Minibinder variants against steroid Delta-isomerase from Roseibium

Target, steroid Delta-isomerase: MAAHITPQDAEEICKRYIAAVEAGDLSAIDTLFTQDAIVRTPVSGHKPARAFYAYVFKAISDRKMKLLDVLVGIAAPSRVALHMAYTRTVIGSPPATIETIDIFELTDRFDQISAVNIVYDTAPVRTDFETPKAQIDG

Starting binder, 65 residues: QSGYPPEELMRRALDFFIDFMVFTGNSPGPPNADKIKFLEKVQPDMSPEDQEFAQVMIDYFKRNQ

Backbone model:
Amino acid sequence: MAAHITPQDAEEICKRYIAAVEAGDLSAIDTLFTQDAIVRTPVSGHKPARAFYAYVFKAISDRKMKLLDVLVGIAAPSRVALHMAYTRTVIGSPPATIETIDIFELTDRFDQISAVNIVYDTAPVRTDFETPKAQIDG
Amino acid sequence: QSGYPPEELMRRALDFFIDFMVFTGNSPGPPNADKIKFLEKVQPDMSPEDQEFAQVMIDYFKRNQ
Repeated sequence: MAAHITPQDAEEICKRYIAAVEAGDLSAIDTLFTQDAIVRTPVSGHKPARAFYAYVFKAISDRKMKLLDVLVGIAAPSRVALHMAYTRTVIGSPPATIETIDIFELTDRFDQISAVNIVYDTAPVRTDFETPKAQIDG
Repeated sequence: QSGYPPEELMRRALDFFIDFMVFTGNSPGPPNADKIKFLEKVQPDMSPEDQEFAQVMIDYFKRNQ
């Protein structure tokens, strides 16, 4: 009975994740993620999940995650994707909303996250942070 | 390990910084002093590799104020 995760169980994990991140709750992150869980972002390599969320919660003063959809994998029984509008506020900047897809790999019991791949578009910001080409590119 | 050549270290630190600014929702407009303050606030909690990248950017912004 190799079950794919049910839509209800997938939604529950995503809602627990949203609650943990919105609250900045590292204890909830520790419960939700496996000990060896990793996080990836579009540019950065693998990071231990706890370390990643620890500095994110310190960096961002307010986080709001609006659930847009929860998607379950066809190929992988334990894969879930959280589609959301993620509004972040840091001191000195206005609130900024980005559309993200967080792809969770769950354990075989569907009760913990062993990896998350956070997908978002960085292109709108890159030009504002471009360094002078003569120093780096030659 | 993190023995990157200087040019590669700078490119990686910049990529890290952009990724971090996008993910955290930082505006690109604030002066470099604010960017330094932001990085210094969170740097102690980063992984050793990310701490190195953050330090490269802190040093870069200090030179270019």

In the starting complex, the binder's first helix lies across a largely hydrophobic site. Binder Phe23 sits among target Phe52, Val56, Tyr86, Ile118 and Tyr120, while binder Asp19 hydrogen bonds to target Thr41 and Ser44. On one flank, binder Phe17, Ile18 and Met21 gather around target Phe129. On the other, the second helix rests against target Tyr55, Lys58 and Ala59, and the third reaches target Lys47.

All structures and outcomes here are computed rather than measured, with the effect of each swap inferred from how a model rates the predicted interface. Each variant is made from, and compared with, the best design so far, called the parent.

1. D50G, in the third helix, is predicted to bind more weakly than the parent. Binder Asp50 forms a salt bridge with target Lys47, which glycine cannot supply, and the variant cannot be placed reliably on the target. The cost may come from the missing charge pair, from glycine's tendency to loosen a helix, or from both.

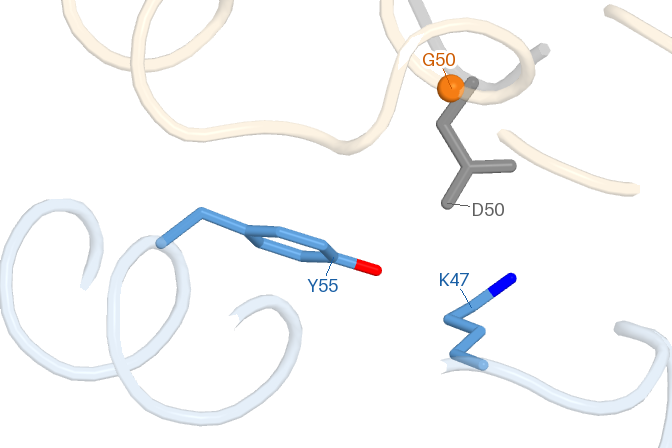
D50G laid onto the parent's pose near target Lys47 and Tyr55, with the old side chain in gray, the new residue in orange and target residues in blue. Dashes in these pictures mark polar contacts in a single prediction; the discussion ignores those that don't recur across predictions.

2. The first-helix swap F16L also weakens predicted binding. Binder Phe16 only grazes target Val43 and Ser44, and the leucine variant has no trustworthy pose, so direct contacts explain little. The aromatic ring may help support neighboring binder side chains in a way the smaller leucine cannot.

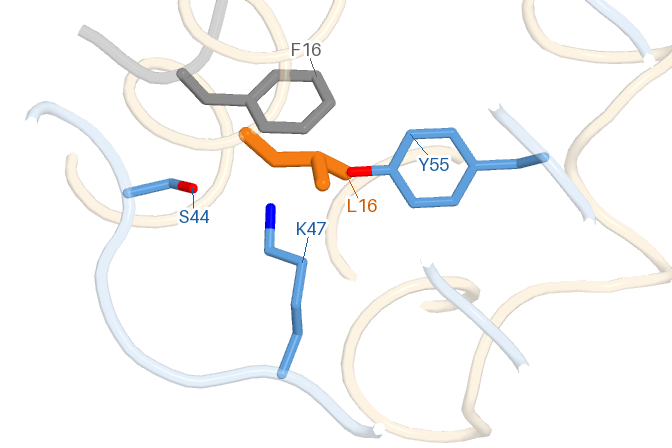
F16L with target Ser44, Lys47 and Tyr55.

3. With M46S, in the loop after the second helix, the binder is predicted to bind more weakly. Its Met46 lies against the ring of target Tyr55, whereas the serine variant's placement is uncertain. A short, polar side chain probably cannot cover that aromatic surface as methionine does.

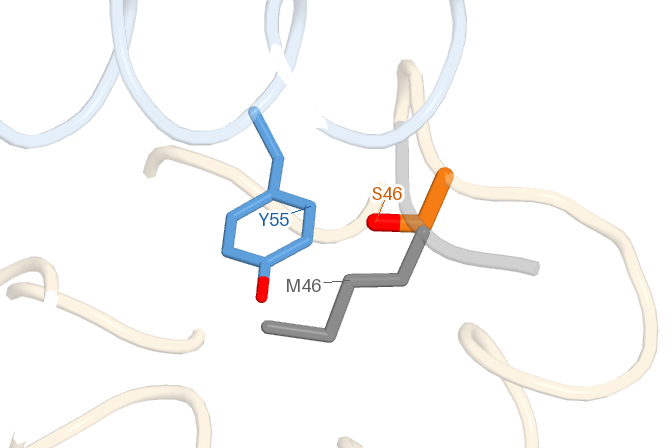
M46S beside target Tyr55.

4. K35I, in the second helix, leaves predicted binding about the same, and the parent stays. Neither lysine nor isoleucine keeps a steady contact with the target. A few packing contacts change elsewhere, but trading charge for hydrophobic bulk seems to matter little at a position off the interface.

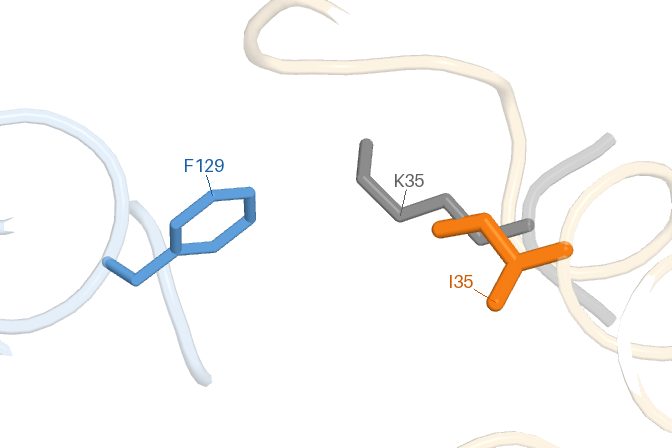
K35I, with target Phe129 also drawn.

5. The D50E variant is predicted to bind about as tightly as the parent and is not carried forward. Glutamate preserves the salt bridge to target Lys47, packs against that residue and target Tyr55, and hydrogen bonds to the tyrosine. Set beside D50G, this suggests that an acid of either length serves here, with no evident return on the added contacts.

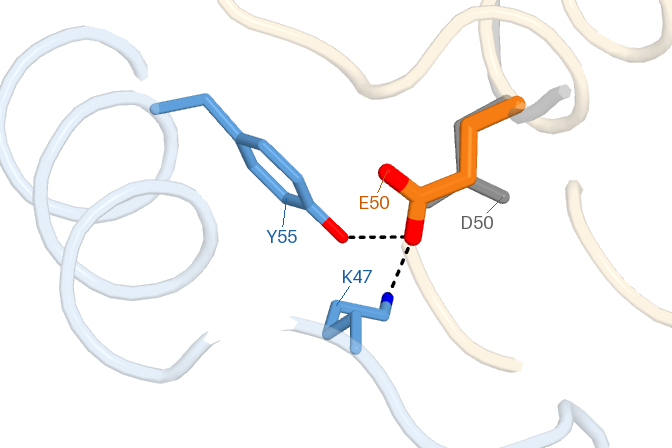
D50E with target Lys47 and Tyr55.

6. G25E, in the loop after the first helix, makes no clear difference to predicted binding. Binder Gly25 skims a stretch of target that includes Arg88, Val90 and Ala96, and glutamate settles against Val90. Elsewhere, binder Phe23 moves its backbone hydrogen bond from target Arg88 to Tyr86, and binder Asp15 loses its salt bridge to target Arg126. Gains and losses may cancel.

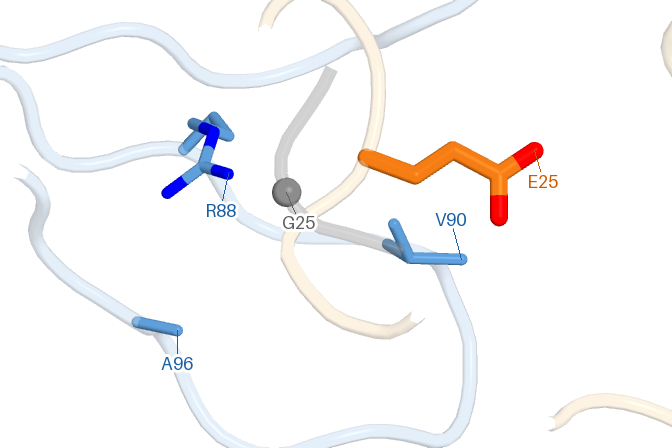
G25E near target Arg88, Val90 and Ala96.

7. Predicted binding weakens with V42F, in the second helix. Binder Val42 fits against target Lys58 and Ala59, and with phenylalanine no dependable arrangement of the complex emerges. A likely reading is that the two helices approach too closely here to admit a large ring.

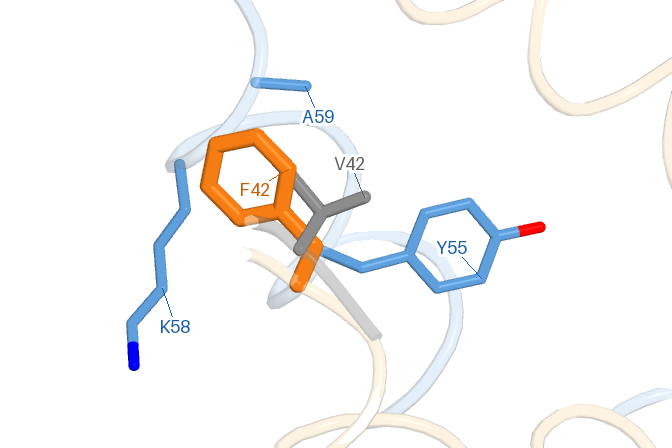
V42F with target Tyr55, Lys58 and Ala59.

8. D15V, in the first helix, is level with the parent in predicted binding. Binder Asp15 touches target Val43 and pairs with target Arg126, while valine gives up the salt bridge and packs against Val43 and Ser44. The pose shifts, bringing binder Asp19 into packing contact with target Thr41 and Ser44 and taking binder Ile18 off Arg126. The salt bridge appears replaceable, but the parent keeps Asp15.

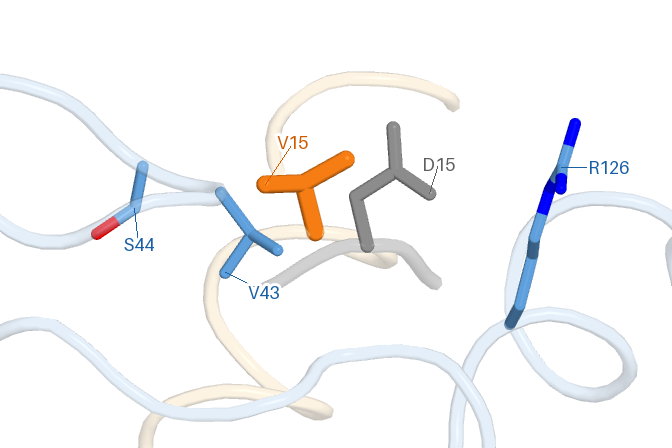
D15V among target Val43, Ser44 and Arg126.

9. The second-helix swap D45F has little effect on predicted binding. Binder Asp45 rests on target Tyr55 and forms a salt bridge with target Lys58. Phenylalanine cannot make that charge pair, and the variant's pose is too uncertain to show whether the ring offers anything in return.

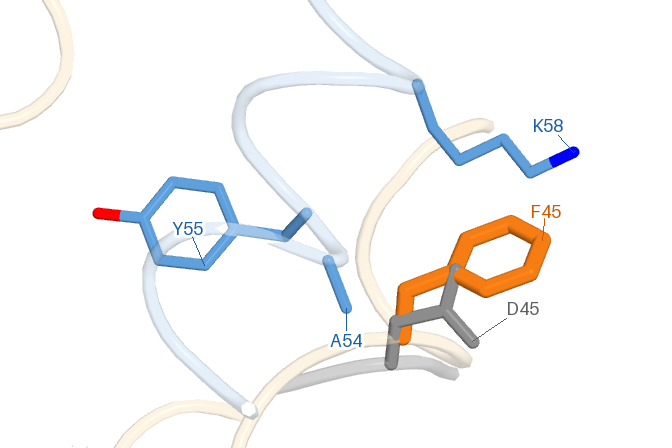
D45F with target Ala54, Tyr55 and Lys58.

10. Reversing the same charge with D45K again leaves predicted binding essentially unchanged. Lysine loses the salt bridge but lies along target Ala54, Tyr55 and Lys58, presumably using its long hydrocarbon stem. Since acidic, aromatic and basic residues fare alike, the charge at binder position 45 seems unimportant. Aspartate stays.

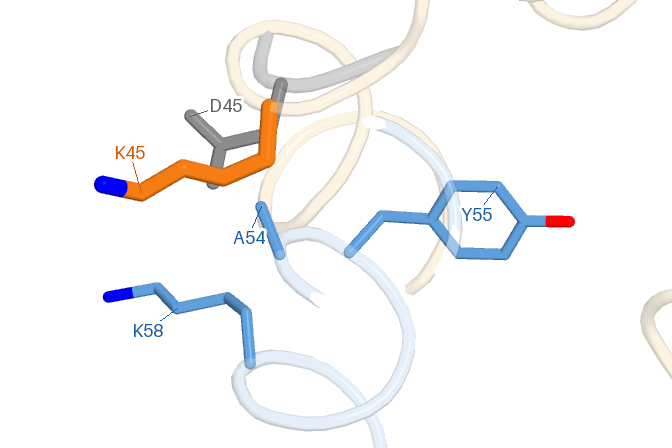
D45K with target Ala54, Tyr55 and Lys58.

11. K41F, one turn earlier in that helix, is predicted to bind much as the parent does. Binder Lys41 packs against target Lys58 and hydrogen bonds to its backbone. Phenylalanine also packs there, with a hydrogen bond to Lys58 through its own backbone, so this contact does not appear to require lysine. The starting design remains the parent.

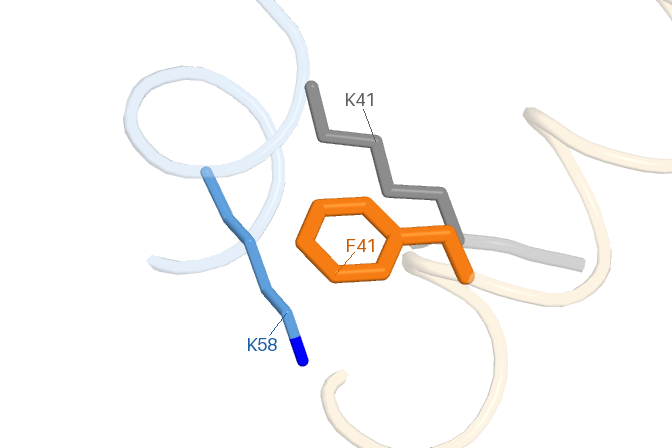
K41F beside target Lys58.

12. P30M, in the loop between the first two helices, is predicted to bind far more tightly and becomes the parent. Binder Pro30 only brushes target Gly92 and Ser93, and methionine has no lasting target contact, so local contacts do not explain the gain. Elsewhere, binder Asp19, Thr24 and Asp45 gain packing against target Thr41, Ala59 and Ala54, respectively, while binder Val22 leaves target Thr122 and binder Phe38 leaves Ala59. Removing proline's backbone constraint may let the helices seat differently.

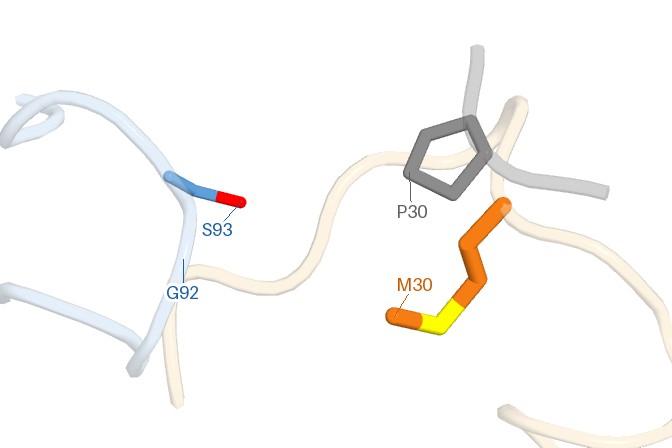
P30M near target Gly92 and Ser93.

13. On this new parent, S47I gives weaker predicted binding and is dropped. Binder Ser47, in the loop before the third helix, sits against target Pro48, whereas isoleucine makes only glancing contact with target Ala51. Binder Lys41 also loses its hydrogen bonding to target Lys58. Serine often caps the start of a helix, and a branched hydrophobic residue may disturb that junction.

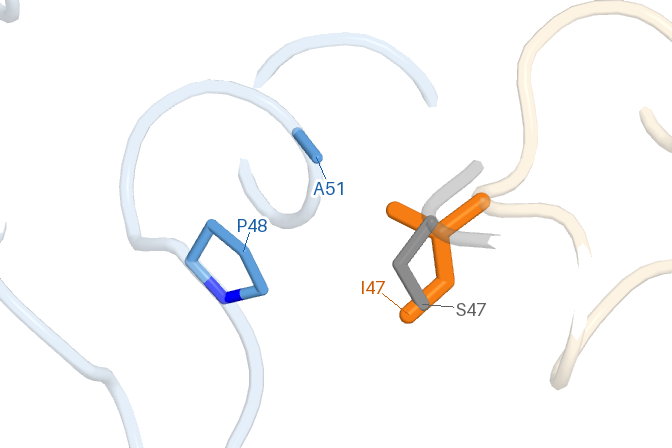
S47I with target Pro48 and Ala51.

14. The first-helix variant F23I is predicted to bind more tightly, and the swap is carried forward with P30M. In the parent, binder Phe23 contacts target Thr41, Phe52, Ile118 and Tyr120, and its backbone hydrogen bonds to target Tyr86. Isoleucine exchanges the Ile118 contact for target Val56 and keeps the other packing, while the backbone bond moves to target Arg88. The pocket may accommodate a compact, branched side chain more comfortably than a broad ring.

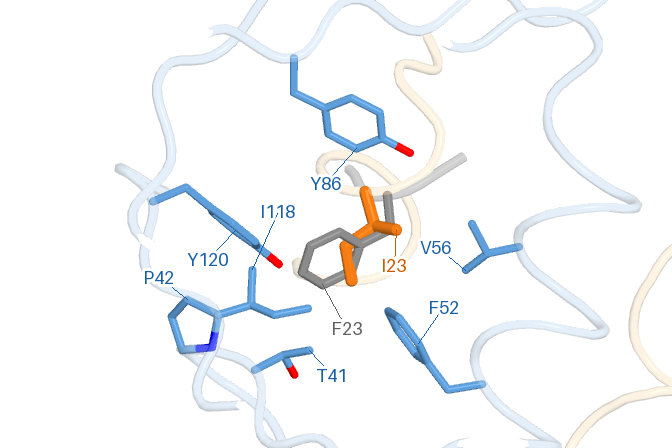
F23I among target Thr41, Pro42, Phe52, Val56, Tyr86, Ile118 and Tyr120.

15. With M46F, the design is predicted to bind far more weakly, so methionine stays. Both side chains lie against target Tyr55, but packing is lost elsewhere: binder Met10 leaves target Ile136, binder Ile23 leaves target Thr41, and binder Asp45 leaves target Ala54. Together with M46S, this suggests a need for hydrophobic reach combined with flexibility, as a rigid ring may nudge the rest of the binder out of place.

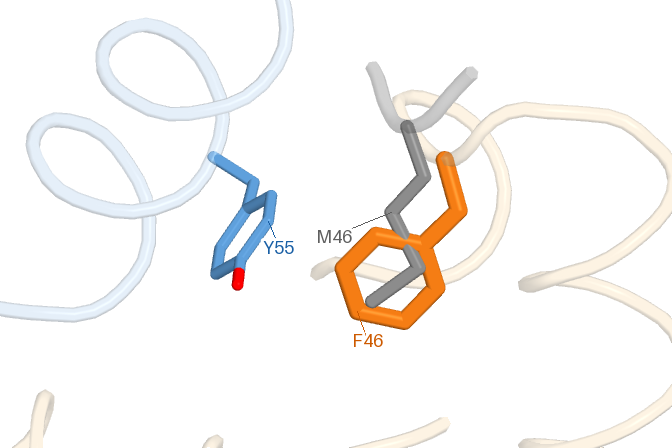
M46F beside target Tyr55.

16. L14E, in the first helix, brings no appreciable change in predicted binding and is not kept. Binder Leu14 has no steady target partner in this parent, while glutamate reaches target Phe129. Binder Met21 gains contact with target Val125, and binder Met10 loses target Ile136. These exchanges at the edge of the site appear to balance.

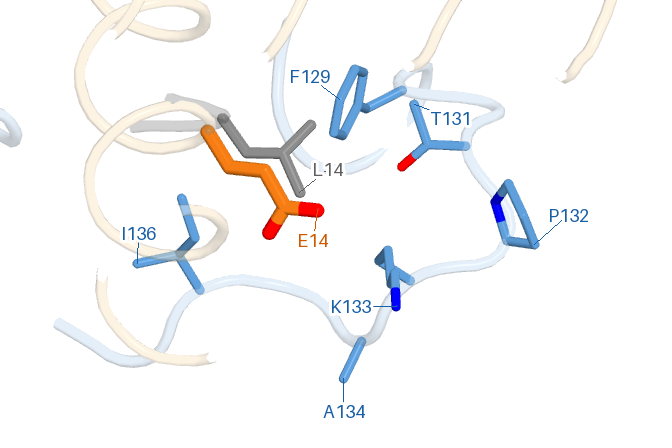
L14E with target Phe129, Thr131, Pro132, Lys133, Ala134 and Ile136.

17. N26V, in the loop after the first helix, is predicted to bind much more tightly and joins P30M and F23I in the parent. Asparagine and valine both make only faint contact with target Val90, which does not account for so large an effect. The gains lie elsewhere: binder Leu14 meets target Phe129, binder Met21 meets target Val125, and the backbone of binder Ile23 hydrogen bonds to target Tyr86. Valine may favor a loop shape that seats the first helix better.

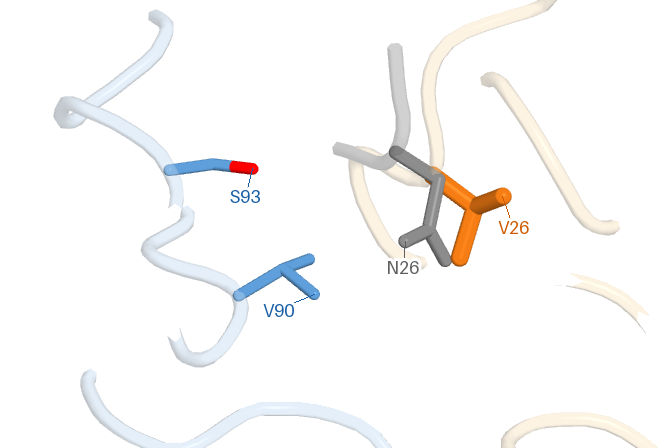
N26V near target Val90 and Ser93.

18. Predicted binding holds steady with L14Q, and the parent keeps leucine. Both residues pack against target Phe129, which binder Met57 also reaches in the variant. As with L14E, a polar side chain is tolerated, suggesting that binder position 14 need not be hydrophobic.

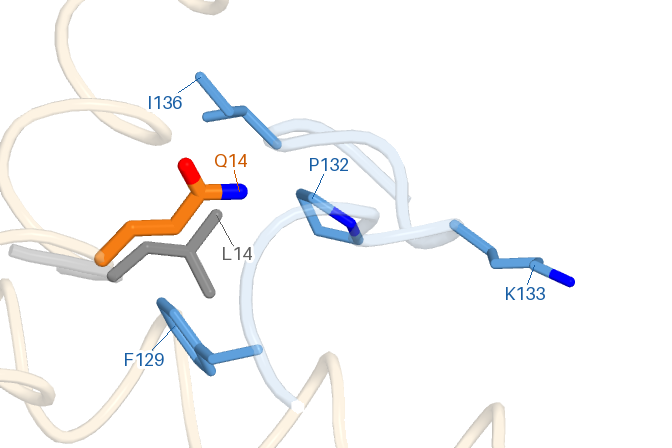
L14Q with target Phe129, Pro132, Lys133 and Ile136.

The best design overall is variant 17, which carries F23I, N26V and P30M. It is predicted to bind far more tightly than the starting binder, and its interface is modelled with confidence.

Final binder: QSGYPPEELMRRALDFFIDFMVITGVSPGMPNADKIKFLEKVQPDMSPEDQEFAQVMIDYFKRNQ

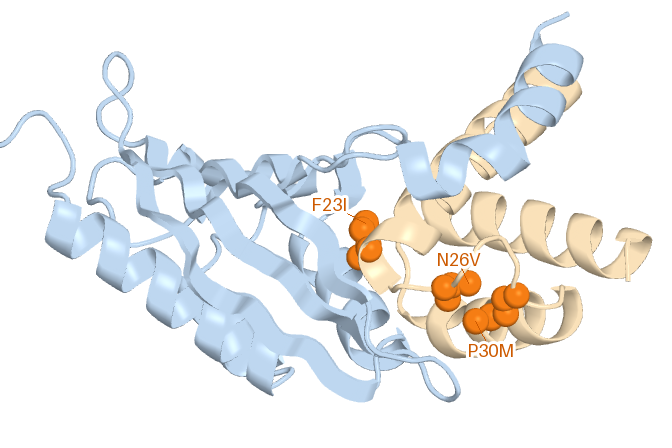
The whole final complex, with the target in pale blue, the binder in pale orange and the side chains changed by F23I, N26V and P30M as orange spheres.

The predictions favor a binder whose first helix presents a hydrophobic face around a polar anchor. At binder position 23, isoleucine is preferred to phenylalanine in the pocket of target Thr41, Phe52, Val56 and Tyr120. Binder Asp19 hydrogen bonds to target Thr41, Ser44 and Tyr120, while binder Phe17, Met21 and Val22 cover target Val125 and Phe129 between them, and binder Phe20 meets target Tyr55. The roles of these five binder residues rest on modelled contacts alone, as none is varied.

Along the other flank, the predictions favor a compact valine at binder position 42, a flexible methionine at 46 against target Tyr55, and an acid at 50 facing target Lys47. The largest gains come from binder Val26 and Met30, which scarcely meet the target and may act through loop shape. Binder positions 14, 15, 25, 35, 41 and 45 tolerate the swaps tried without benefiting. The changes to avoid, by prediction, are phenylalanine at 42 or 46, serine at 46, glycine at 50, isoleucine in place of Ser47 and leucine in place of Phe16.